# Side-chain changes in a minibinder against a MerR-type helix-turn-helix protein

The target is an HTH merR-type domain-containing protein, and the sequence used here may be just one domain of it. The starting binder, a 93-residue minibinder, sits against the target's N-terminal loop and a region of short strands joined by a turn.

Target sequence: MSARTPEAEPLLTPAEVATMFRVDPKTVTRWAKAGKLTSIRTLGGHRRYRETEVRALLAGIPQQRTE

Starting binder: SADEKLLNALRETLLKMVKDSPKFRKIIRDQFRKYPNKIIAAFRKLGVKSINQLAIRLAVNGKRAYAYLELSRKGSKKTIILYLEPDGAGPDQ

Folding the sequences together gives this model.
Amino acid sequence: MSARTPEAEPLLTPAEVATMFRVDPKTVTRWAKAGKLTSIRTLGGHRRYRETEVRALLAGIPQQRTE
Amino acid sequence: SADEKLLNALRETLLKMVKDSPKFRKIIRDQFRKYPNKIIAAFRKLGVKSINQLAIRLAVNGKRAYAYLELSRKGSKKTIILYLEPDGAGPDQ
Repeated sequence: MSARTPEAEPLLTPAEVATMFRVDPKTVTRWAKAGKLTSIRTLGGHRRYRETEVRALLAGIPQQRTE
Repeated sequence: SADEKLLNALRETLLKMVKDSPKFRKIIRDQFRKYPNKIIAAFRKLGVKSINQLAIRLAVNGKRAYAYLELSRKGSKKTIILYLEPDGAGPDQ
């Protein structure tokens, strides 16, 4: 039986997302505030983004809004 | 206090889950030391009074640990995720 810790979905920083879209990190935060990206808050209060959601947005695939 | 007992119990539970990883043990210890009030707030949002009420899971990726705290009540579940990072992580780290 394997005894390894399960892997979690990768998270991206605002700067990493901004680099992928070739925009400023402020633009990424504006998207999150507008509901275009789901932002995750770490214990330190920093915004992080799910890589799968970000890549879907980059590819032009619509993401259904979550509650 | 009751909050401190819950905090300590959760910390020790998570540390057992990563007993073979000095890296993640340090992350957990540092995050619990630095942000205890945010962890206590998660307990209050869940309505937990004892660690035994929670199903606890831990998953990791790179430098992050994701602690899933799940409270099941008759017919419903509530989950809060604590996103733990190394001490010193900033907006873009």

At the outset, the binder's first strand runs along target Thr5 to Ala8, and its third strand meets target Ile40 to Leu43. Its C-terminal tail reaches toward target His46 and Arg48.

All complexes here are computer models, so the outcomes drawn from them are predictions and not measurements. Each step is compared with the parent, meaning the best design up to that point.

## Step 1: p.Asn61Asp + p.Leu84Val

Binder Asn61, in the first strand, hydrogen-bonds to the backbone of target Ala8 and touches Ala8 and Pro10. Binder Leu84, in the third strand, rests against target Leu43.

The modelled interface deteriorates, and the variant cannot be placed reliably. Aspartate lacks the amide hydrogen-bond donor and brings negative charge near target Glu7 and Glu9, while valine has less reach than leucine. Either change could be responsible.

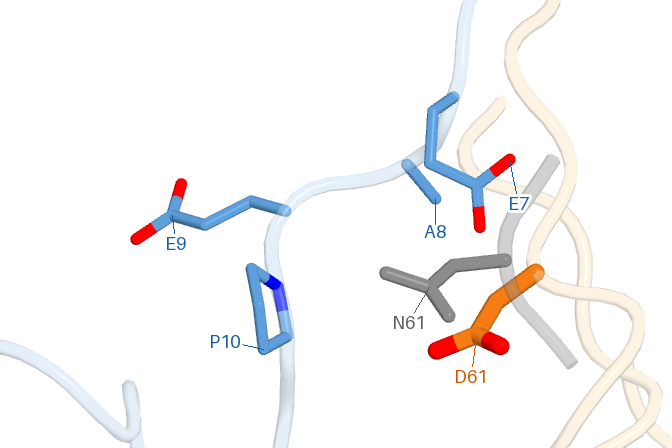
The p.Asn61Asp change near target Glu7, Ala8, Glu9 and Pro10, with the old side chain gray, the new one orange and target residues blue. The close-ups each come from a single predicted structure, whose polar contacts are dashed; some don't hold up in repeat predictions, and the text doesn't count them.

## Step 2: p.Ala59Glu

Binder Ala59, also in the first strand, sets its methyl group against target Pro6 and Ala8.

This change is predicted to impair binding, and no trustworthy pose emerges. A long, charged side chain probably fits poorly against these small nonpolar residues, especially with target Glu7 nearby.

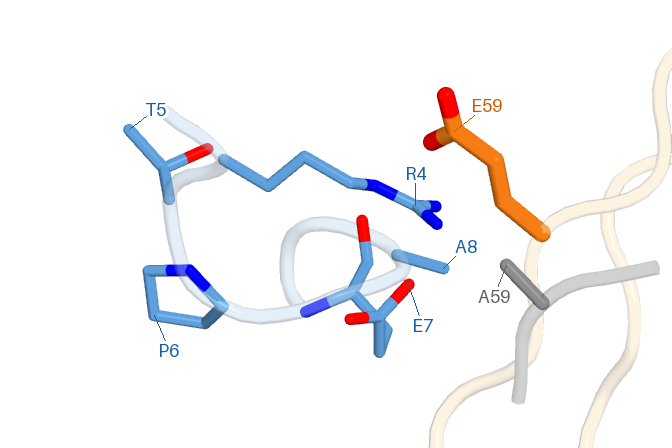
The p.Ala59Glu change beside target Arg4 through Ala8.

## Step 3: p.Pro91Asp

In the binder's tail, Pro91 lies against target His46 and makes a backbone hydrogen bond to target Arg48.

Predicted affinity falls. Asp91 forms a salt bridge with Arg48 and touches target Pro14, but the proline's contacts are gone, as is a backbone hydrogen bond from binder Ala89 to His46. The new charge pair apparently does not repay the rearrangement of the tail.

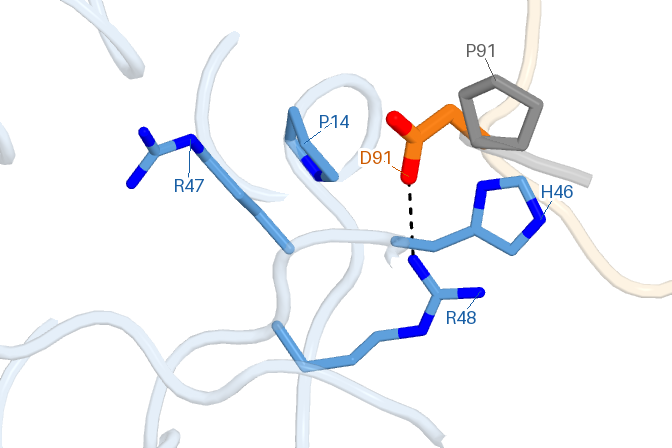
The p.Pro91Asp change with target Pro14, His46, Arg47 and Arg48.

## Step 4: p.Tyr35Trp + p.Glu85Asp

Binder Tyr35, in a loop, covers target Leu43 and Gly44. Binder Glu85, just past the third strand, touches target Thr42 and forms a salt bridge with Arg48.

The variant is far inferior by the score, and its placement is uncertain. Tryptophan may crowd the target's turn, or the shorter aspartate may struggle to reach Arg48. The two effects cannot be separated here.

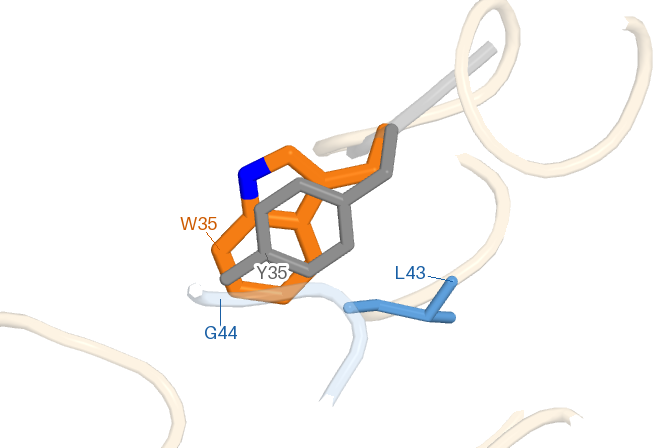
The p.Tyr35Trp change next to target Leu43 and Gly44.

## Step 5: p.Tyr66Val

From the second strand, binder Tyr66 contacts target Ala8 and Leu11 and hydrogen-bonds to the backbone of Glu9.

The modelled interface deteriorates. Val66 only grazes Leu11, which binder Tyr68 now touches. Binder Arg64 leaves its packing against Leu11 and its proximity to target Arg48 for a salt bridge with Glu16, and binder Pro91 loses its backbone bond to Arg48. These shifts seem unable to replace a ring that both fills space and carries a hydrogen-bonding hydroxyl.

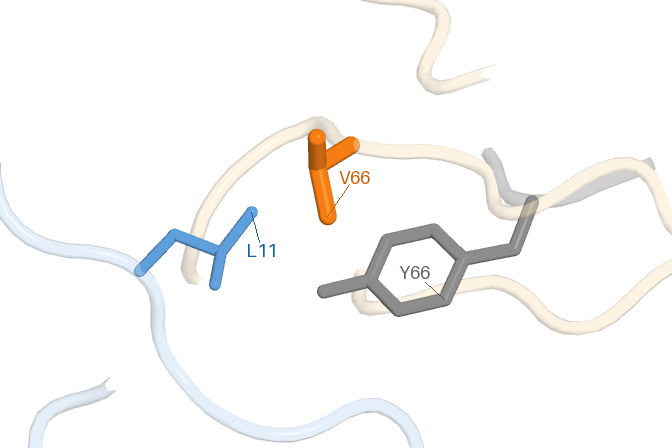
The p.Tyr66Val change near target Leu11, with the old binder laid onto the new pose.

## Step 6: p.Pro91Asn

The parent still has Pro91 in its tail, touching target His46 and bonded through its backbone to Arg48.

Predicted affinity rises, and p.Pro91Asn is carried forward. Asn91 itself only brushes His46. Elsewhere, binder Met17 gains a backbone hydrogen bond to target Thr5. Binder Arg64 gives up packing against Leu11, moves away from the like-charged Arg48 and pairs with Glu16.

The benefit is probably indirect, with a neutral residue letting the complex settle differently than aspartate does. The Arg64 shift also occurs in step 5, so it is no guarantee of a gain.

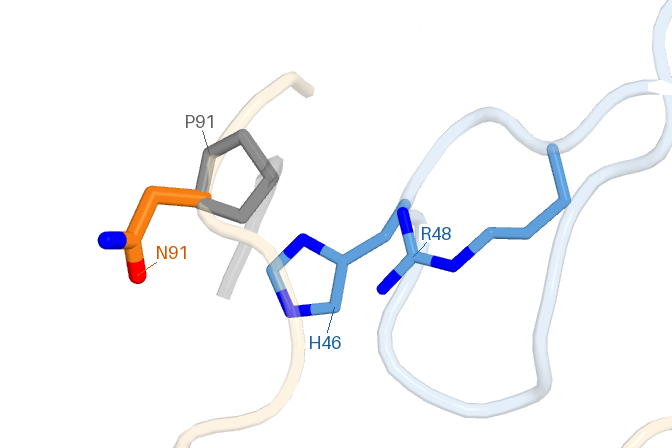
The p.Pro91Asn change with target His46 and Arg48.

## Step 7: p.Asn61Tyr + p.Tyr66Arg

Binder Asn61 touches target Ala8 and bonds to its backbone. Binder Tyr66 lies across target Ala8, Glu9 and Leu11 and bonds to the Glu9 backbone.

The pair is predicted to impair binding severely, and the model finds no dependable arrangement. Disturbing neighbouring backbone hydrogen bonds together may loosen the hold on the N-terminal loop, though neither change can be blamed alone.

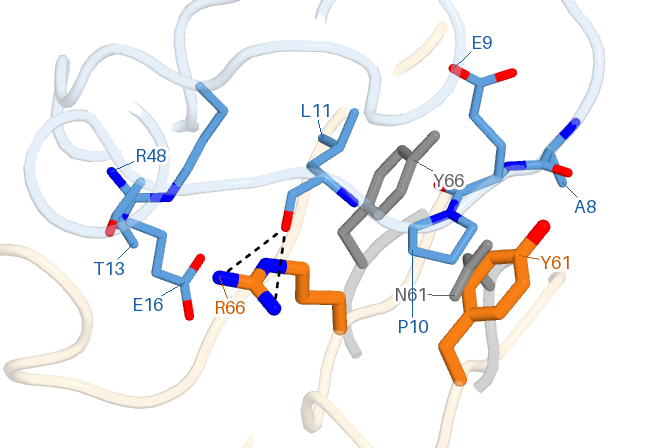
The p.Asn61Tyr + p.Tyr66Arg changes with target Ala8 through Leu11, Thr13, Glu16 and Arg48.

## Step 8: p.Tyr68Arg

Binder Tyr68, in the second strand, makes only glancing contact with target Ala8.

The variant is superior by the score and becomes the parent. Arg68 is just as marginal against Ala8, so the contacts do not explain the gain. Longer-range attraction to acidic target residues is one possibility, but no new salt bridge appears.

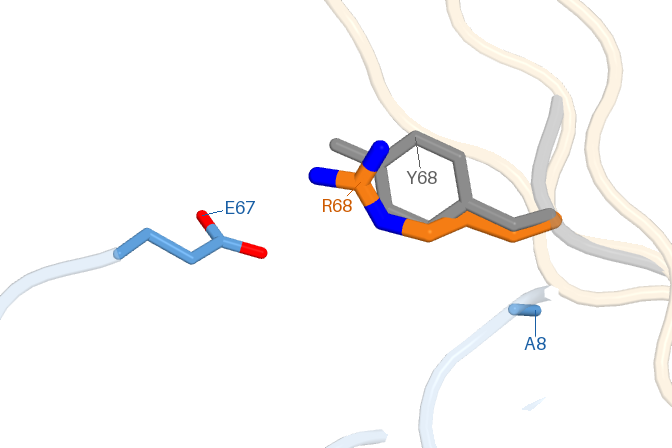
The p.Tyr68Arg change with target Ala8 and Glu67.

## Step 9: p.Arg68Ala + p.Leu82Val

Binder Arg68 skims target Ala8, while binder Leu82, in the third strand, presses against target Leu43.

Predicted affinity falls sharply. Ala68 still skims Ala8 and Val82 still meets Leu43, although binder Asn61 no longer packs against Ala8. Losing the positive charge, a looser fit around Leu43, or both could account for the drop.

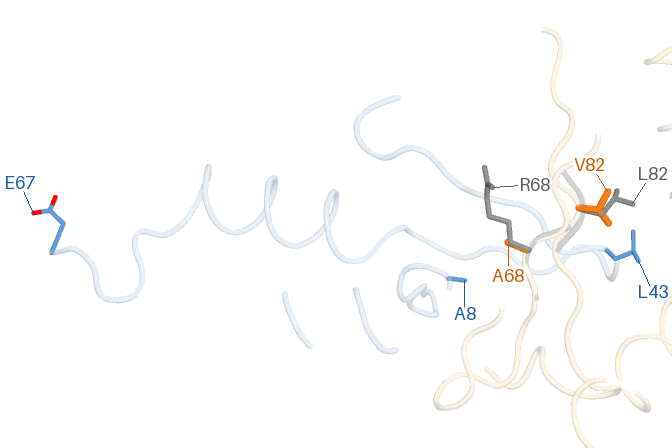
The p.Arg68Ala + p.Leu82Val changes with target Ala8, Leu43 and Glu67.

## Step 10: p.Ile39Gln

Binder Ile39, in the third helix, is another nonpolar neighbour of target Leu43.

The modelled interface is about as good as before, and the parent stays. Gln39 hardly reaches Leu43, binder Glu85 gains a hydrogen bond to target Thr42, and binder Asn61 loses its packing against Ala8. Position 39 may be a dispensable part of the Leu43 pocket, or the gains and losses may cancel.

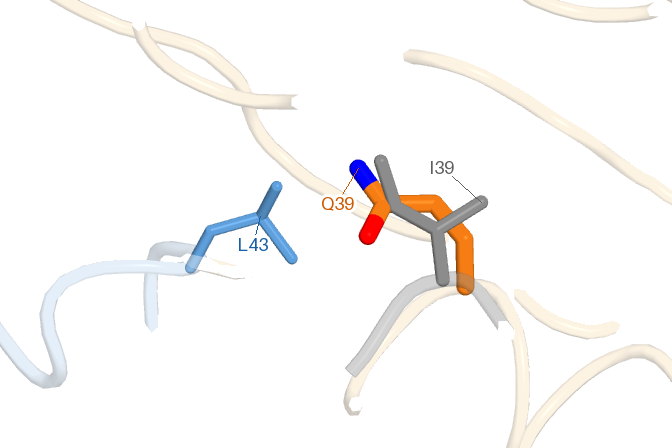
The p.Ile39Gln change beside target Leu43.

## Step 11: p.Ala59Gly + p.Ala89Asp

Binder Ala59 nestles against target Pro6 and Ala8. In the tail, binder Ala89 now only lightly touches target His46 and Arg48.

The result is inferior by the score. Gly59 keeps only faint contact with its partners, and binder Asn61 stops packing against Ala8. Asp89 grazes Arg48 without forming a salt bridge. Losing the methyl group and making the strand more flexible is a plausible cost, but the aspartate may contribute too.

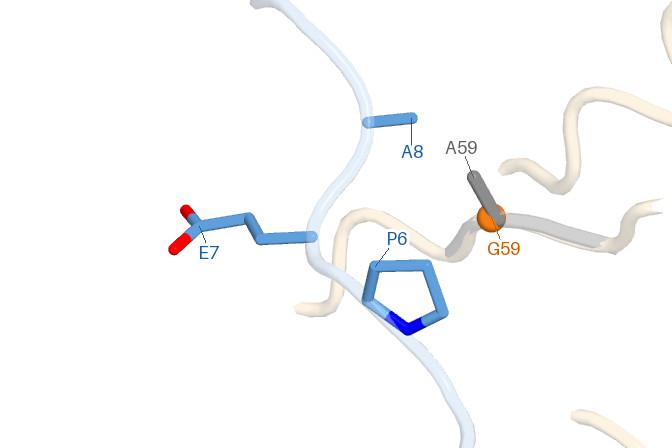
The p.Ala59Gly change with target Pro6, Glu7 and Ala8.

## Step 12: p.Glu85Pro + p.Asp92Asn

Binder Glu85 contacts target Thr42 and pairs with Arg48. Binder Asp92, near the end of the tail, makes a backbone hydrogen bond to target His46.

The modelled interface deteriorates badly, leaving no credible pose. Proline cannot form the salt bridge and constrains the backbone at the strand's exit. Together the changes also remove two negative charges facing an arginine-rich stretch, so either may matter.

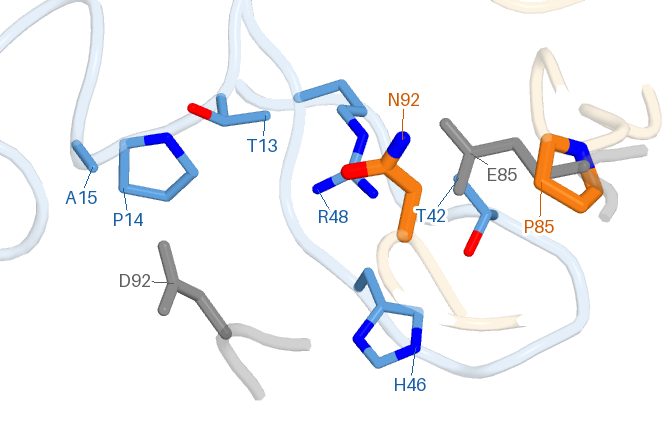
The p.Glu85Pro + p.Asp92Asn changes laid onto the earlier design's pose, with target Thr13 through Ala15, Thr42, His46 and Arg48.

## Step 13: p.Val60Ile

Binder Val60, in the first strand, touches target Thr5 and forms backbone-to-backbone hydrogen bonds with Pro6 and Ala8.

Predicted affinity is essentially unchanged, and valine is retained. Ile60 makes the same contacts. That makes sense, since both residues are beta-branched and suit strands, and the hydrogen bonds come from the main chain.

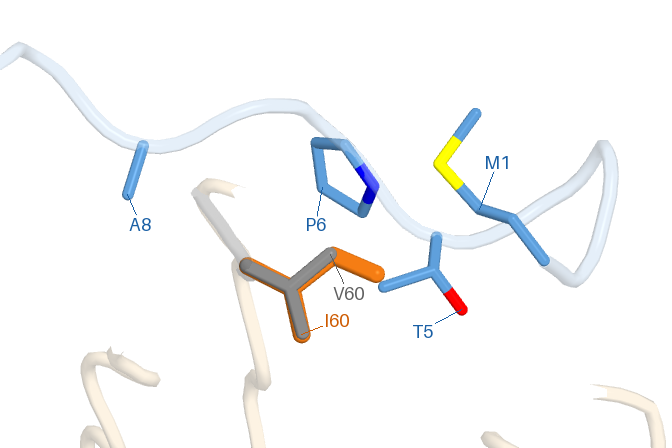
The p.Val60Ile change with target Met1, Thr5, Pro6 and Ala8.

## Step 14: p.Ile81Val

Binder Ile81 belongs to the third strand but has no consistent contact with the target.

The two designs are about level by the score, so the parent is kept. Val81 also stays clear of the target, and this small trim probably leaves the strand intact.

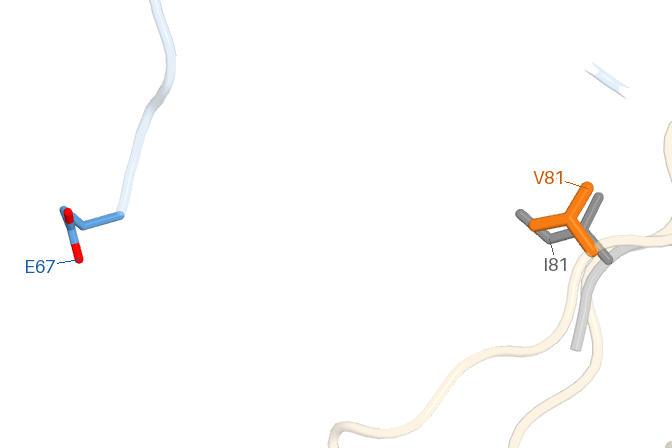
The p.Ile81Val change with target Glu67.

## Step 15: p.Tyr83Arg + p.Ala89Val

Binder Tyr83 spans target Leu11, Ile40 and Thr42, and its main chain hydrogen-bonds to that of Leu43. Binder Ala89 sits at the fringe of target His46 and Arg48.

Predicted affinity drops steeply. Arg83 keeps the tyrosine's contacts but puts a positive charge close to target Arg50, while Val89 makes no lasting contact. Charge repulsion on a largely nonpolar patch is the likelier explanation, although neither change is tested alone.

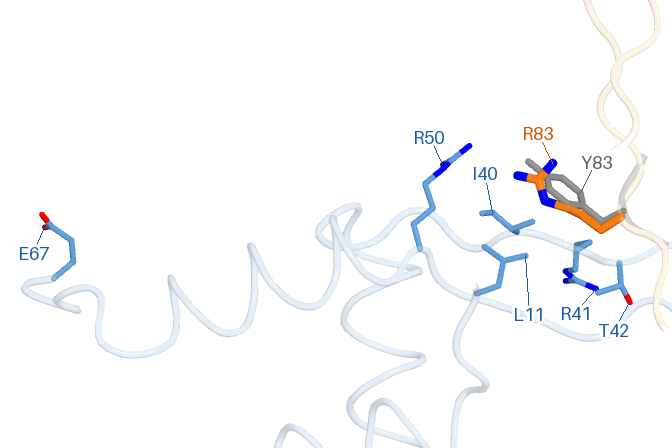
The p.Tyr83Arg change with target Leu11, Ile40, Arg41, Thr42, Arg50 and Glu67.

## Step 16: p.Glu4Ile + p.Gly62Lys

Binder Glu4 lies in the first helix and binder Gly62 in the loop after the first strand. Neither touches the target consistently.

The pair is predicted to improve binding, and both changes enter the parent. Ile4 and Lys62 make no regular target contacts either, so the interface offers no direct explanation. They might act through the binder's fold or its more positive net charge, and the credit cannot be divided.

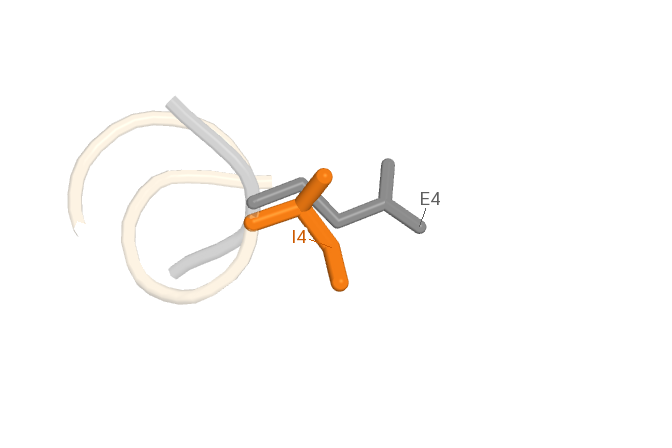
The p.Glu4Ile change, with no target residue close enough to be drawn.

## Step 17: p.Leu84Trp

Binder Leu84 forms part of the nonpolar pocket around target Leu43.

The modelled interface deteriorates markedly. Trp84 still touches Leu43, and binder Glu85 gains a hydrogen bond to Thr42. However, binder Ile39 loses contact with Leu43, and binder Tyr66 no longer packs against Glu9. The large indole probably distorts a pocket that leucine fits well.

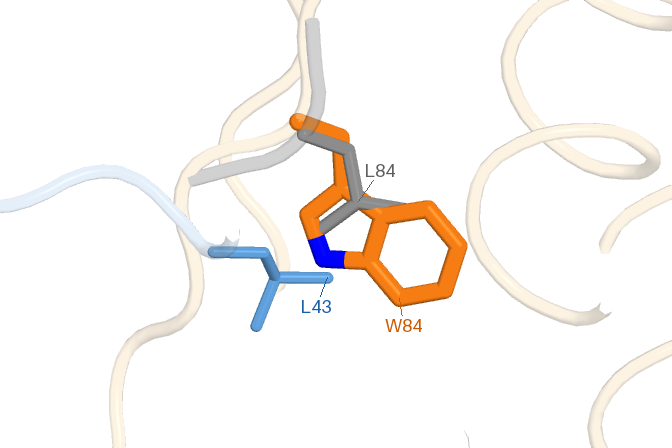
The p.Leu84Trp change against target Leu43.

## Step 18: p.Tyr66Ala + p.Leu84Phe

Binder Tyr66 covers target Ala8, Glu9 and Leu11 and bonds to the Glu9 backbone, while binder Leu84 abuts target Leu43.

This variant is far inferior by the score. Ala66 loses hold of the target, whereas Phe84 maintains contact with Leu43. Steps 5 and 17 suggest that shrinking position 66 and enlarging position 84 could each carry a cost, but their shares here are unknown.

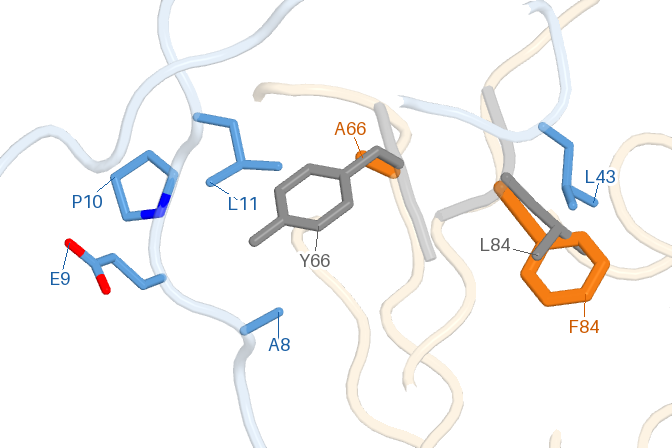
The p.Tyr66Ala + p.Leu84Phe changes with target Ala8 through Leu11 and Leu43.

## The resulting design

The best design comes from step 16 and carries p.Glu4Ile + p.Gly62Lys + p.Tyr68Arg + p.Pro91Asn. It is far superior to the start by the score, and its interface is modelled with confidence.

Final binder: SADIKLLNALRETLLKMVKDSPKFRKIIRDQFRKYPNKIIAAFRKLGVKSINQLAIRLAVNKKRAYARLELSRKGSKKTIILYLEPDGAGNDQ

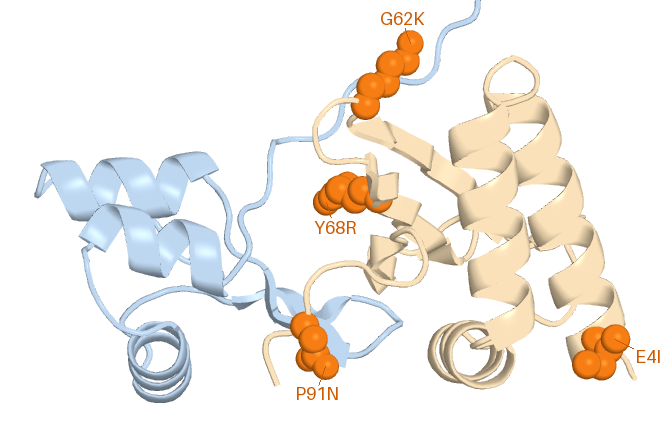
The final complex, with the target pale blue, the binder pale orange and side chains that differ from the start shown as orange spheres.

## What this target wants from a binder

Along the target's N-terminal loop, the predictions favor a small nonpolar alanine at binder position 59 and valine or isoleucine at 60 for backbone pairing. Tyr66 supplies both ring packing and a hydrogen bond to the target backbone. Asn61 also bonds to that backbone and looks worth keeping, although it is only changed in pairs.

Around target Leu43, they favor retaining binder Tyr35, Leu82 and Leu84, with Tyr83 across target Leu11, Ile40 and Thr42. The evidence is direct for position 84 and comes from paired changes for the others. Position 39 tolerates glutamine. The final model also has salt bridges from binder Glu85 to target Arg48 and from binder Arg64 to target Glu16.

The predictions argue against glutamate at 59, small residues at 66, tryptophan at 84, aspartate at 91 and, less certainly, arginine at 83. The predicted gains all come from residues that end up with little or no target contact: Asn91, Arg68, and Ile4 together with Lys62. The favored approach is therefore to preserve the close-fitting core and explore the positions around it.